# Swapping residues in an antibody against a bacterial DUF7710 domain-containing protein

Target sequence: MIKVNMEEIWVFNGAMARFPSGIFFSLDNAKDWIKENRLTGVLTKYPVNKGVYDWAIENNFFCAIEDKHKTPSFIGGFTCASMEHLHFEDGVED

Starting antibody Fv, with heavy (H:) and light (L:) chains each numbered sequentially: VH: QVQLVQSGAEVKKPGASVKVSCKAFGYTSLIALIHWVRQAPGQGLEWVGWIDIANGMINYAQKFQGRVTMTRDTSISTAYMELSRLRSDDTAVYYCARSTNSRMKRYIWGQGTMVTVSS VL: DIQMTQSPSSVSASVGDRVTIACRASESISNYVNWYQQRPGKAPQLLIYAASNLQSGVPSRFSGSGSGTDFTLTINSLQPEDFATYYCQQNYNNTLTFGGGTKLEIK

The predicted pose of the binder on its target:
């Protein structure tokens, strides 16, 4: 039985975009789509079934020391550069 | 293309502080680590630490704990490194470096900022 | 933590020579090694990433090899513009550790 790895997901956010525009299981498929459309932005590997805030704390990429770090707005808007990521300009990987 | 432009050269006396800036031009994402690396005259490259642009988390090399502060202002795409209680052996060129591909561990480097500490 | 031992510290060579520079990590770091060229007064410039991948715009006379703990940069048919200092750099754990450098001088 071929097991699909549902634990690795790549999410693309275009430059100046407020929302992701693509979600991919395959890094190669994501790169092809970005190249084909000459997109500028960031492709980021997200944890699955876990919020980025919780993932970052569990992996020691972030410490929630101050009260502001524990607010709903901070948690809901949280992201982390320790997630694996690739930057693209005009469809070309940086 | 993303480019990193650092602030100009600084001359400081022992005991003072210096704050070096690193401004990103072109497309920039909040998903970035900015590393700081220094090089004393005639010496090799020495990692100082990094700051996570997205959330402000810092990681300092043990040698610099207590003397270095890294900050950023995302509204102007600028990272800062401040080094306090300067000594003559802090004389170095200070570079910022931004990951362009964290999977392949590639970086874009700033032009460097010469900091001279002399009495 | 991870230490990078680079050898030799200097090499005197002629145009056309083949030069090899070695770097050893204190623990296995897979292929997470970069090689940089630094000309006097300039920032380091990336040559090789992930041990063996040539950065865009870098001449094919540069090559890298190795994995685990032992890594090599090779320059085939040395050119006048290649006289610079070369550094290996690990990035396995998001801390950047550099080798001590190898100064390549014209004979």
């Amino acid at each position: 039985m071929i097991k699909v790895n549902m634990e690795e997901i790549w999410v693309f956010n275009g430059a100046m975009a407020r929302f992701p525009s693509g979600i991919f299981f395959s890094l190669d498929n994501a790169k092809d789509w970005i190249k084909e459309n000459r997109l500028t932005g960031v492709l980021t590997k997200y944890p699955v079934n876990k919020g980025v805030y919780d993932w970052a704390i569990e992996n020691n990429f972030f410490c929630a020391i101050e009260d502001k770090h524990k607010t709903p707005s901070f948690i809901g808007g949280f992201t982390c550069a320790s997630m694996e990521h690739l930057h693209f300009e005009d469809g070309v990987e940086d | 293309q993303v480019q990193l432009v650092q602030s100009g050269a600084e001359v400081k006396k022992p005991g003072a502080s210096v704050k070096v800036s690193c401004k990103a031009f072109g497309y920039t994402s909040l998903i970035a680590l900015i590393h700081w690396v220094r090089q004393a005259p005639g010496q090799g490259l020495e990692w100082v630490g990094w700051i996570d642009i997205a959330n402000g988390m810092i990681n300092y090399a043990q040698k610099f704990q207590g003397r270095v502060t890294m900050t950023r202002d995302t509204s102007i795409s600028t990272a800062y490194m401040e080094l306090s209680r300067l000594r003559s052996d802090d004389t170095a060129v200070y570079y910022c470096a931004r990951s362009t591909n964290s999977r392949m561990k590639r970086y874009i480097w700033g032009q460097g900022t010469m900091v001279t500490v002399s009495s | 933590d991870i230490q990078m031992t680079q050898s030799p510290s200097s090499v005197s060579a002629s145009v056309g020579d083949r030069v090899t520079i070695a770097c050893r990590a204190s623990e296995s770091i897979s292929n997470y090694v970069n090689w940089y060229q630094q000309r006097p007064g300039k920032a380091p410039q990336l040559l090789i990433y992930a041990a063996s991948n040539l950065q865009s715009g870098v001449p094919s006379r540069f090559s890298g090899s190795g994995s685990g703990t032992d890594f090599t940069l090779t320059i085939n048919s040395l050119q006048p513009e290649d006289f610079a200092t070369y550094y290996c750099q690990q990035n396995y754990n998001n801390t950047l550790t550099f080798g001590g450098g190898t100064k390549l001088e014209i004979k």

All structures and binding changes here were predicted by computer, and none was checked by experiment.

## H:N55H and H:N101Y

This pair of swaps was predicted to impair binding severely. In the starting design, H:N55 in CDR-H2 lay against the target's F62 and F78 and hydrogen-bonded to its T79 backbone, while H:N101 in CDR-H3 met target residues L86 and E93. The larger rings may not have fitted, but the variant could not be placed reliably.

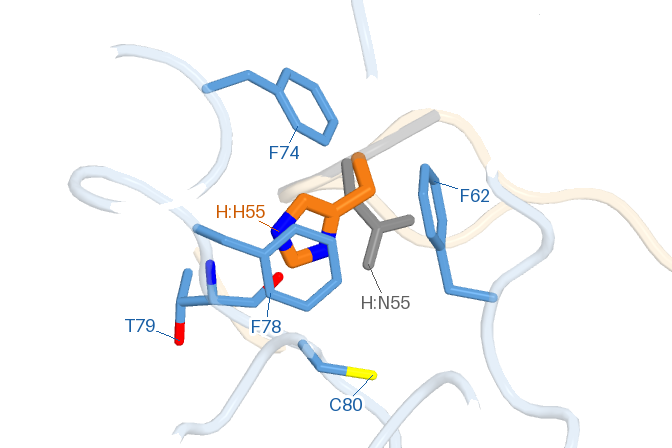
H:N55H overlaid on the earlier pose, with the old side chain gray, the new one orange, and target residues including F62, F78 and T79 blue. In every panel, a dashed line is a polar contact in that particular model; the discussion ignores those that don't recur across predictions.

## H:Y27L and H:I31T

Two swaps in CDR-H1 were predicted to impair binding. H:L27 kept the tyrosine's contacts with the target's A15 and T40 but lost G41. H:T31 packed only against the target's T79, where isoleucine had also covered V42 and H85. Both side chains shrank, so reduced packing was a plausible cause.

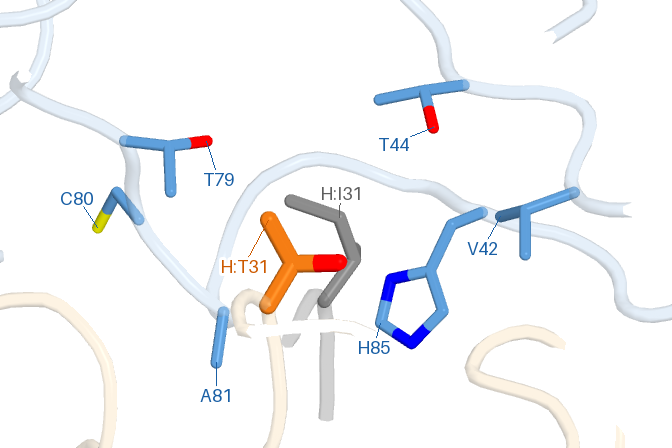
H:I31T beside target residues V42, T79 and H85.

## H:N101D and L:T95P

Predicted binding was essentially unchanged, and the starting design stayed. H:D101 still rested on the target's L86, but traded a hydrogen bond to its E93 for a close approach of two negative charges, at little apparent cost. In CDR-L3, neither L:T95 nor L:P95 made lasting contact with the target.

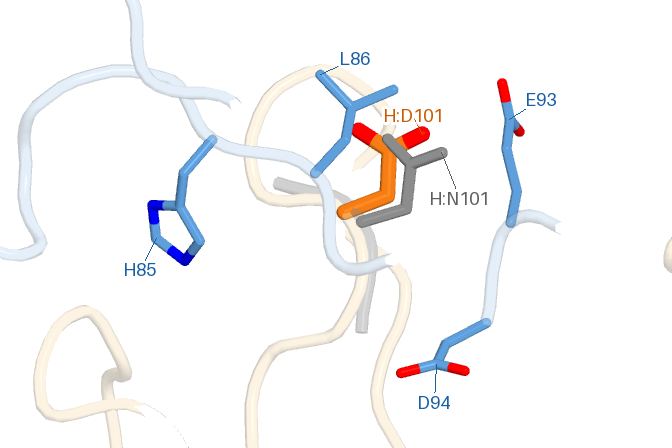
H:N101D near target residues L86 and E93.

## H:A54G and H:S102T

This design was predicted to improve binding and became the best design so far. In CDR-H3, H:T102 kept serine's hydrogen bonds to the target's H85 backbone, lost the one to its side chain, and added packing against E84. In CDR-H2, H:G54 gave up most of alanine's contact with the target's T79. Threonine's extra methyl group may have helped, though neither swap was tried alone.

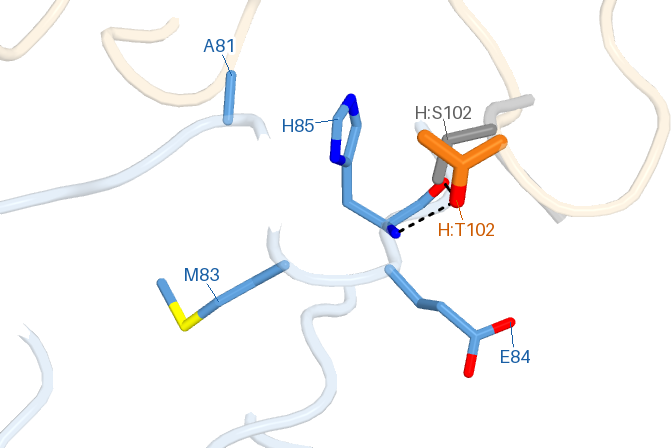
H:S102T beside target residues E84 and H85.

## H:S99R, H:N101D and H:R103Q

Together, these CDR-H3 swaps were predicted to impair binding. H:R103 had formed a salt bridge with the target's E84 and leaned on its L27; neutral glutamine made only a hydrogen bond to E84 and lost L27. H:D101 put negative charge near the target's E93, while H:R99, like serine, hardly reached the target. A poorer charge match with this acidic stretch may have been responsible.

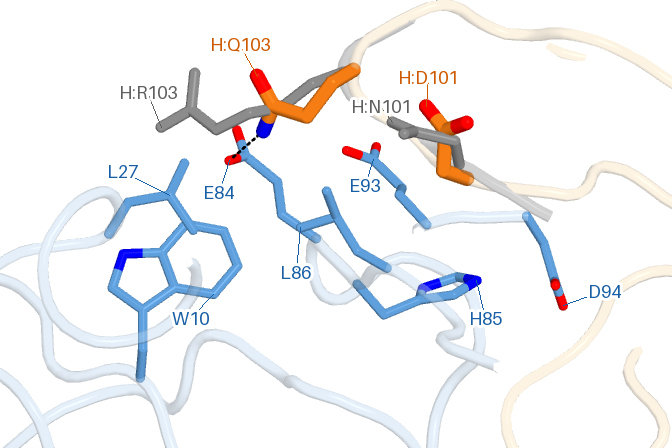
H:R103Q and H:N101D with target residues L27, E84, L86 and E93.

## H:N55L

On its own, this swap was predicted to impair binding sharply, leaving no trustworthy model of the complex. Leucine is close to asparagine in size and might suit the target's F62 and F78, but its side chain cannot hydrogen-bond to the T79 backbone. That suggested the amide mattered here.

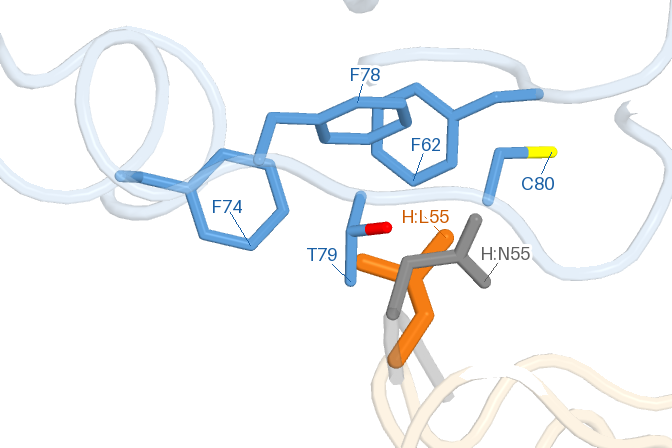
H:N55L among target residues F62, F78 and T79.

## H:N101G and H:T102I

The prediction for this pair was impaired binding. H:G101 had no side chain to pack against the target's L86 or bond to its E93 and D94. H:I102 kept threonine's packing but, lacking a hydroxyl, lost one hydrogen bond to the target's H85 backbone. Either loss could have contributed.

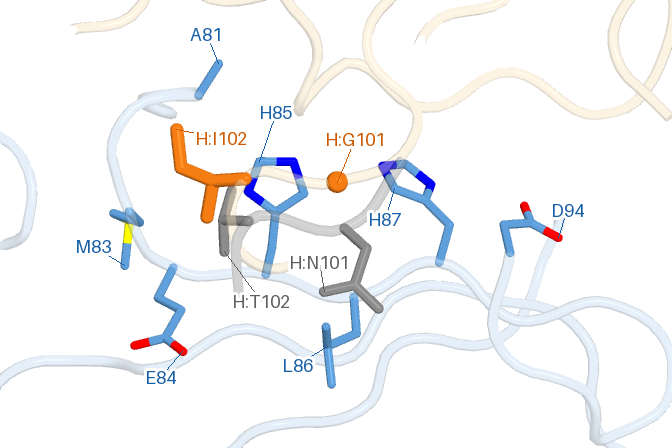
H:T102I and H:N101G with target residues E84, H85, L86 and D94.

## H:M57E

This CDR-H2 swap was predicted to leave binding about the same and was not kept. Glutamate lay against the target's F62 as methionine had, suggesting that this contact could tolerate a charged tip.

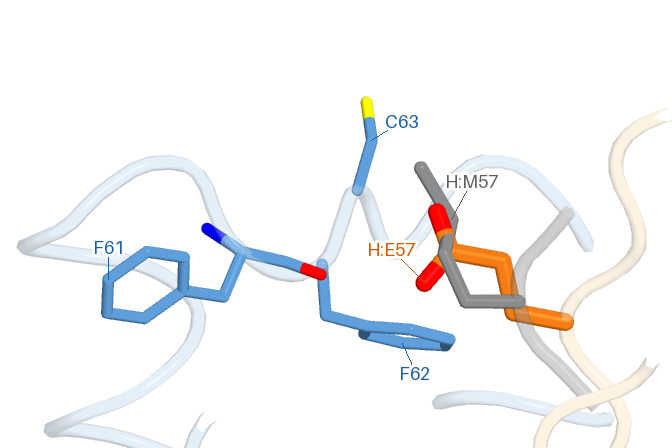
H:M57E beside target residues F61, F62 and C63.

## H:I31M, H:T100P and H:M104R

These swaps were predicted to improve binding, and all three were carried forward. H:M31 left the target's T79 but kept V42 and H85 and reached T44, C80 and A81. H:P100 preserved a backbone hydrogen bond with the target's H87 and added packing there. H:R104 formed a salt bridge with the target's E93, which methionine had only grazed. Broader packing and charge pairing were both plausible contributors.

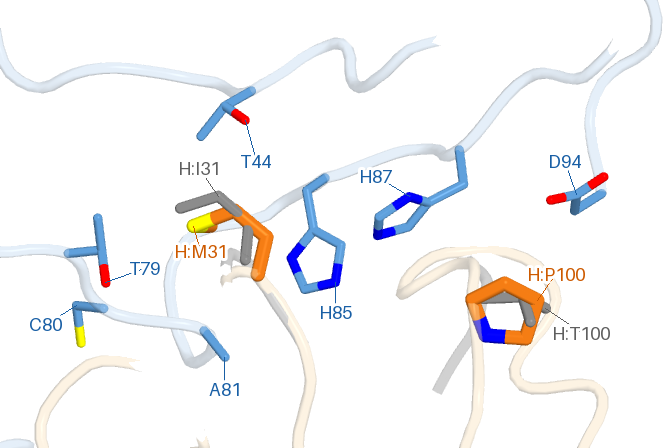
H:I31M and H:T100P with target residues T44, C80, A81, H85 and H87.

## H:N101V

Valine here was predicted to impair binding greatly. It still touched the target's L86 and D94, but asparagine's hydrogen bonds to E93 and the D94 backbone were gone, as was the salt bridge from H:R104. Since aspartate had been tolerated in an earlier design, the position seemed to prefer a polar side chain of asparagine's shape.

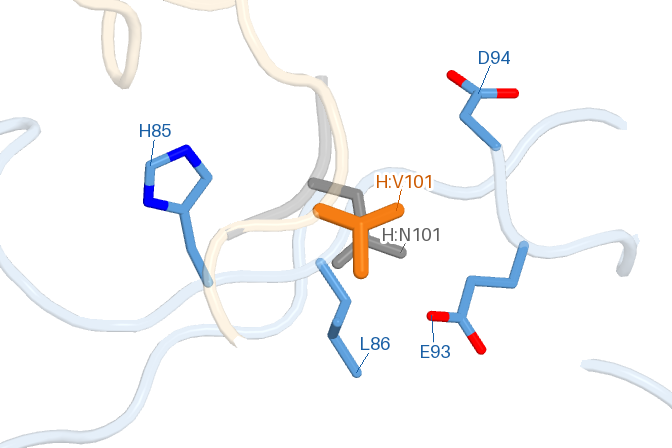
H:N101V near target residues L86, E93 and D94.

## H:N101G, H:T102S and H:R104K

This trio was predicted to impair binding. Glycine again removed the packing and hydrogen bonds of H:N101. H:K104 lay against the target's E93 and D94 without arginine's salt bridge, and H:S102 kept its bonds to the target's H85 backbone but packed less. The cost could not be assigned to one swap.

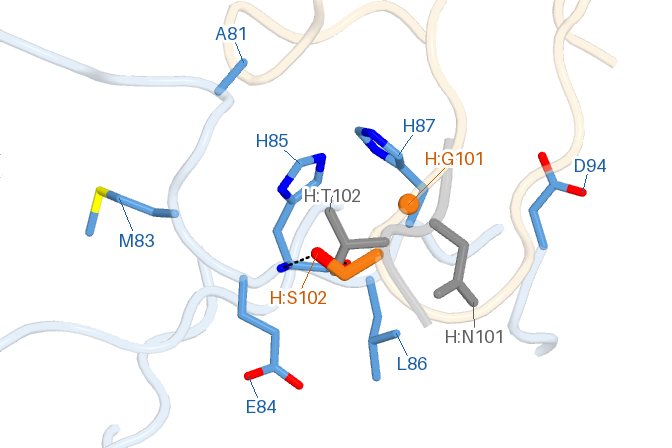
H:T102S and H:N101G with target residues E84, H85 and L86.

## H:M31S and H:W50N

Impaired binding was also predicted here. Small, polar H:S31 gained a hydrogen bond to the target's A81 backbone but lost methionine's packing against V42, T44 and H85. Neither H:W50 nor H:N50 in CDR-H2 consistently touched the target, so any effect of that swap was probably indirect.

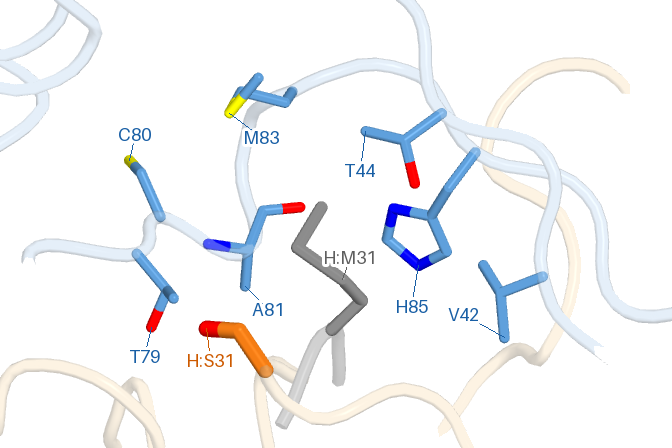
H:M31S among target residues V42, T44, A81 and H85.

## H:L33Y and H:N55W

These aromatic swaps were predicted to impair binding drastically, and no dependable placement emerged. H:L33 in CDR-H1 had rested on the target's A81, and H:N55 had bonded to its T79 backbone. Crowding or the missing amide could have explained the result.

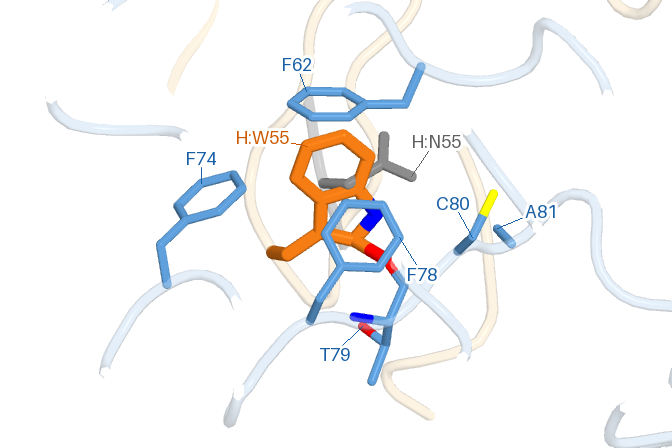
H:N55W near target residues F62, F78 and T79.

## H:M31L

This single swap was predicted to improve binding, giving a new best design so far. H:L31 held on to the target's V42, T44, C80 and H85, while losing contact with A81 and a backbone hydrogen bond to H87. Nearby, H:S29 gained packing against the target's H87. Less flexible leucine may have suited the patch better, though the contacts alone did not explain the gain.

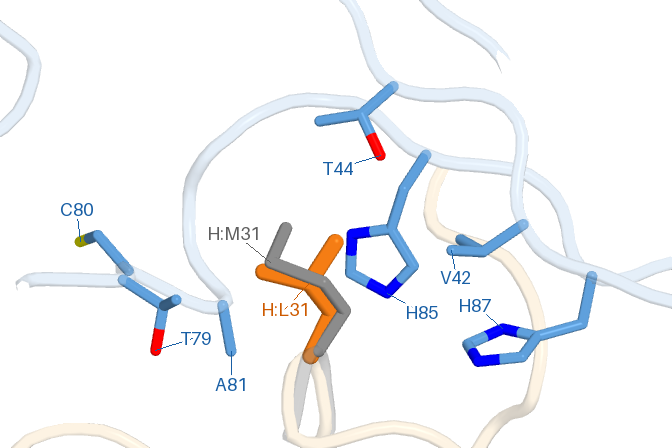
H:M31L among target residues V42, T44, C80 and H85.

## H:A32L and H:D52Y

The two swaps were predicted to impair binding severely, leaving the variant's position uncertain. H:D52 in CDR-H2 had packed against the target's A81 and hydrogen-bonded to its backbone, while H:A32 in CDR-H1 had just brushed the same residue. There may have been too little room for larger side chains.

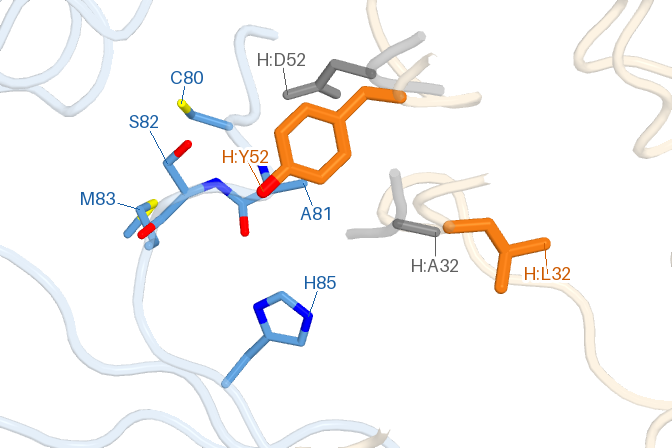
H:D52Y and H:A32L overlaid on the earlier pose, near target residues C80, A81 and S82.

## H:L31I and H:P100I

Isoleucine at both positions was predicted to impair binding. H:I31 kept the target's T44 and H85 but lost V42 and C80, and H:S29 lost its hold on the target's H87. H:I100 made much the same contacts as proline. This hinted that the branching of H:L31 mattered, without isolating it.

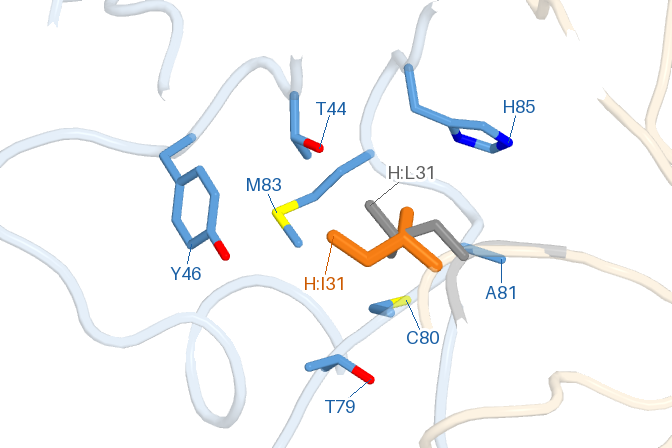
H:L31I beside target residues T44, C80 and H85.

## H:D52L and H:T102H

This design was predicted to impair binding heavily and yielded no reliable complex. Both swaps replaced short polar side chains that had bonded to the target's backbone, H:D52 at A81 and H:T102 at H85. Leucine's side chain cannot make such a bond, and histidine may have been too bulky.

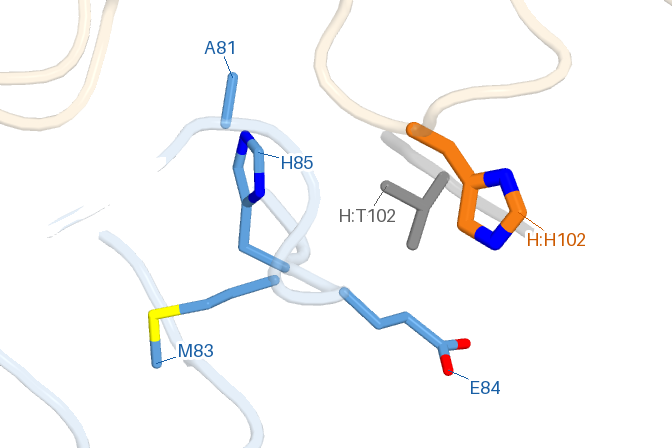
H:T102H near target residues M83, E84 and H85.

## H:L31F, H:N101D and H:R104K

In combination, these swaps were predicted to impair binding. H:F31 reached the target's T79 and A81 but lost T44 and the backbone hydrogen bond to H85. H:D101 stayed against the target's L86 without asparagine's hydrogen bonds. H:K104 scarcely met the target's E93, as was by now true of arginine, so the other two swaps seemed likelier causes.

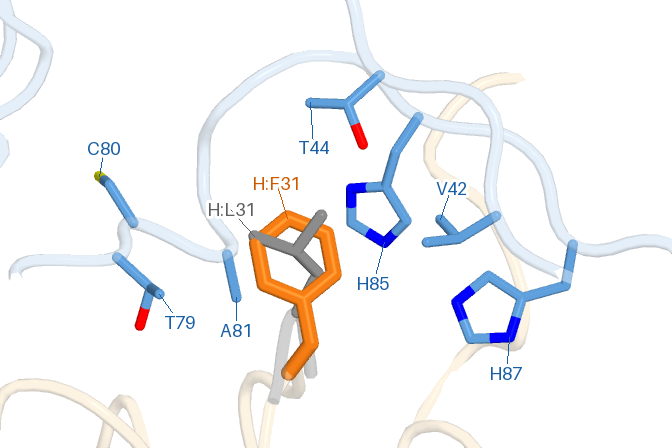
H:L31F among target residues V42, T44, T79, A81 and H85.

## The best design and what this target wants

The best design overall came from the H:M31L step and was predicted to bind far better than the start. Its net changes were H:I31L, H:A54G, H:T100P, H:S102T and H:M104R.

Final sequence: VH: QVQLVQSGAEVKKPGASVKVSCKAFGYTSLLALIHWVRQAPGQGLEWVGWIDIGNGMINYAQKFQGRVTMTRDTSISTAYMELSRLRSDDTAVYYCARSPNTRRKRYIWGQGTMVTVSS VL: DIQMTQSPSSVSASVGDRVTIACRASESISNYVNWYQQRPGKAPQLLIYAASNLQSGVPSRFSGSGSGTDFTLTINSLQPEDFATYYCQQNYNNTLTFGGGTKLEIK

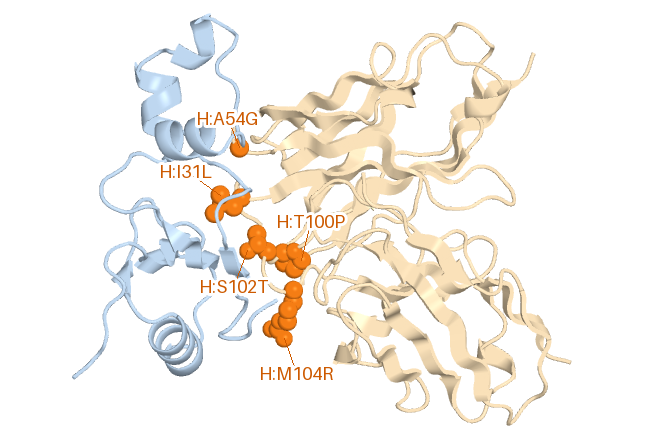
The final complex, with the target pale blue, the binder pale orange, and side chains that differ from the start as orange spheres.

The predictions favored a heavy chain that gripped the target's H85–H87 strand and flanking loops. In CDR-H3, that meant a small hydroxyl-bearing residue, H:T102, against the target's H85, and a compact polar one, H:N101, by L86, E93 and D94. Positively charged H:R103 paired with the target's E84, and the backbone of H:P100 bonded to its H87. The case for H:R104 was less clear, since its salt bridge did not persist.

In CDR-H1, the favored residue for the target's V42, T44, C80 and H85 patch was hydrophobic H:L31, with aromatic H:Y27 covering the target's A15, T40 and G41. In CDR-H2, the predictions favored keeping short, polar H:D52 and H:N55, which bonded to the target's backbone at A81 and T79.

The changes to avoid were bulky or purely hydrophobic replacements for H:D52, H:N55 and H:N101. Every large predicted loss included one, and H:N55L and H:N101V were each enough alone.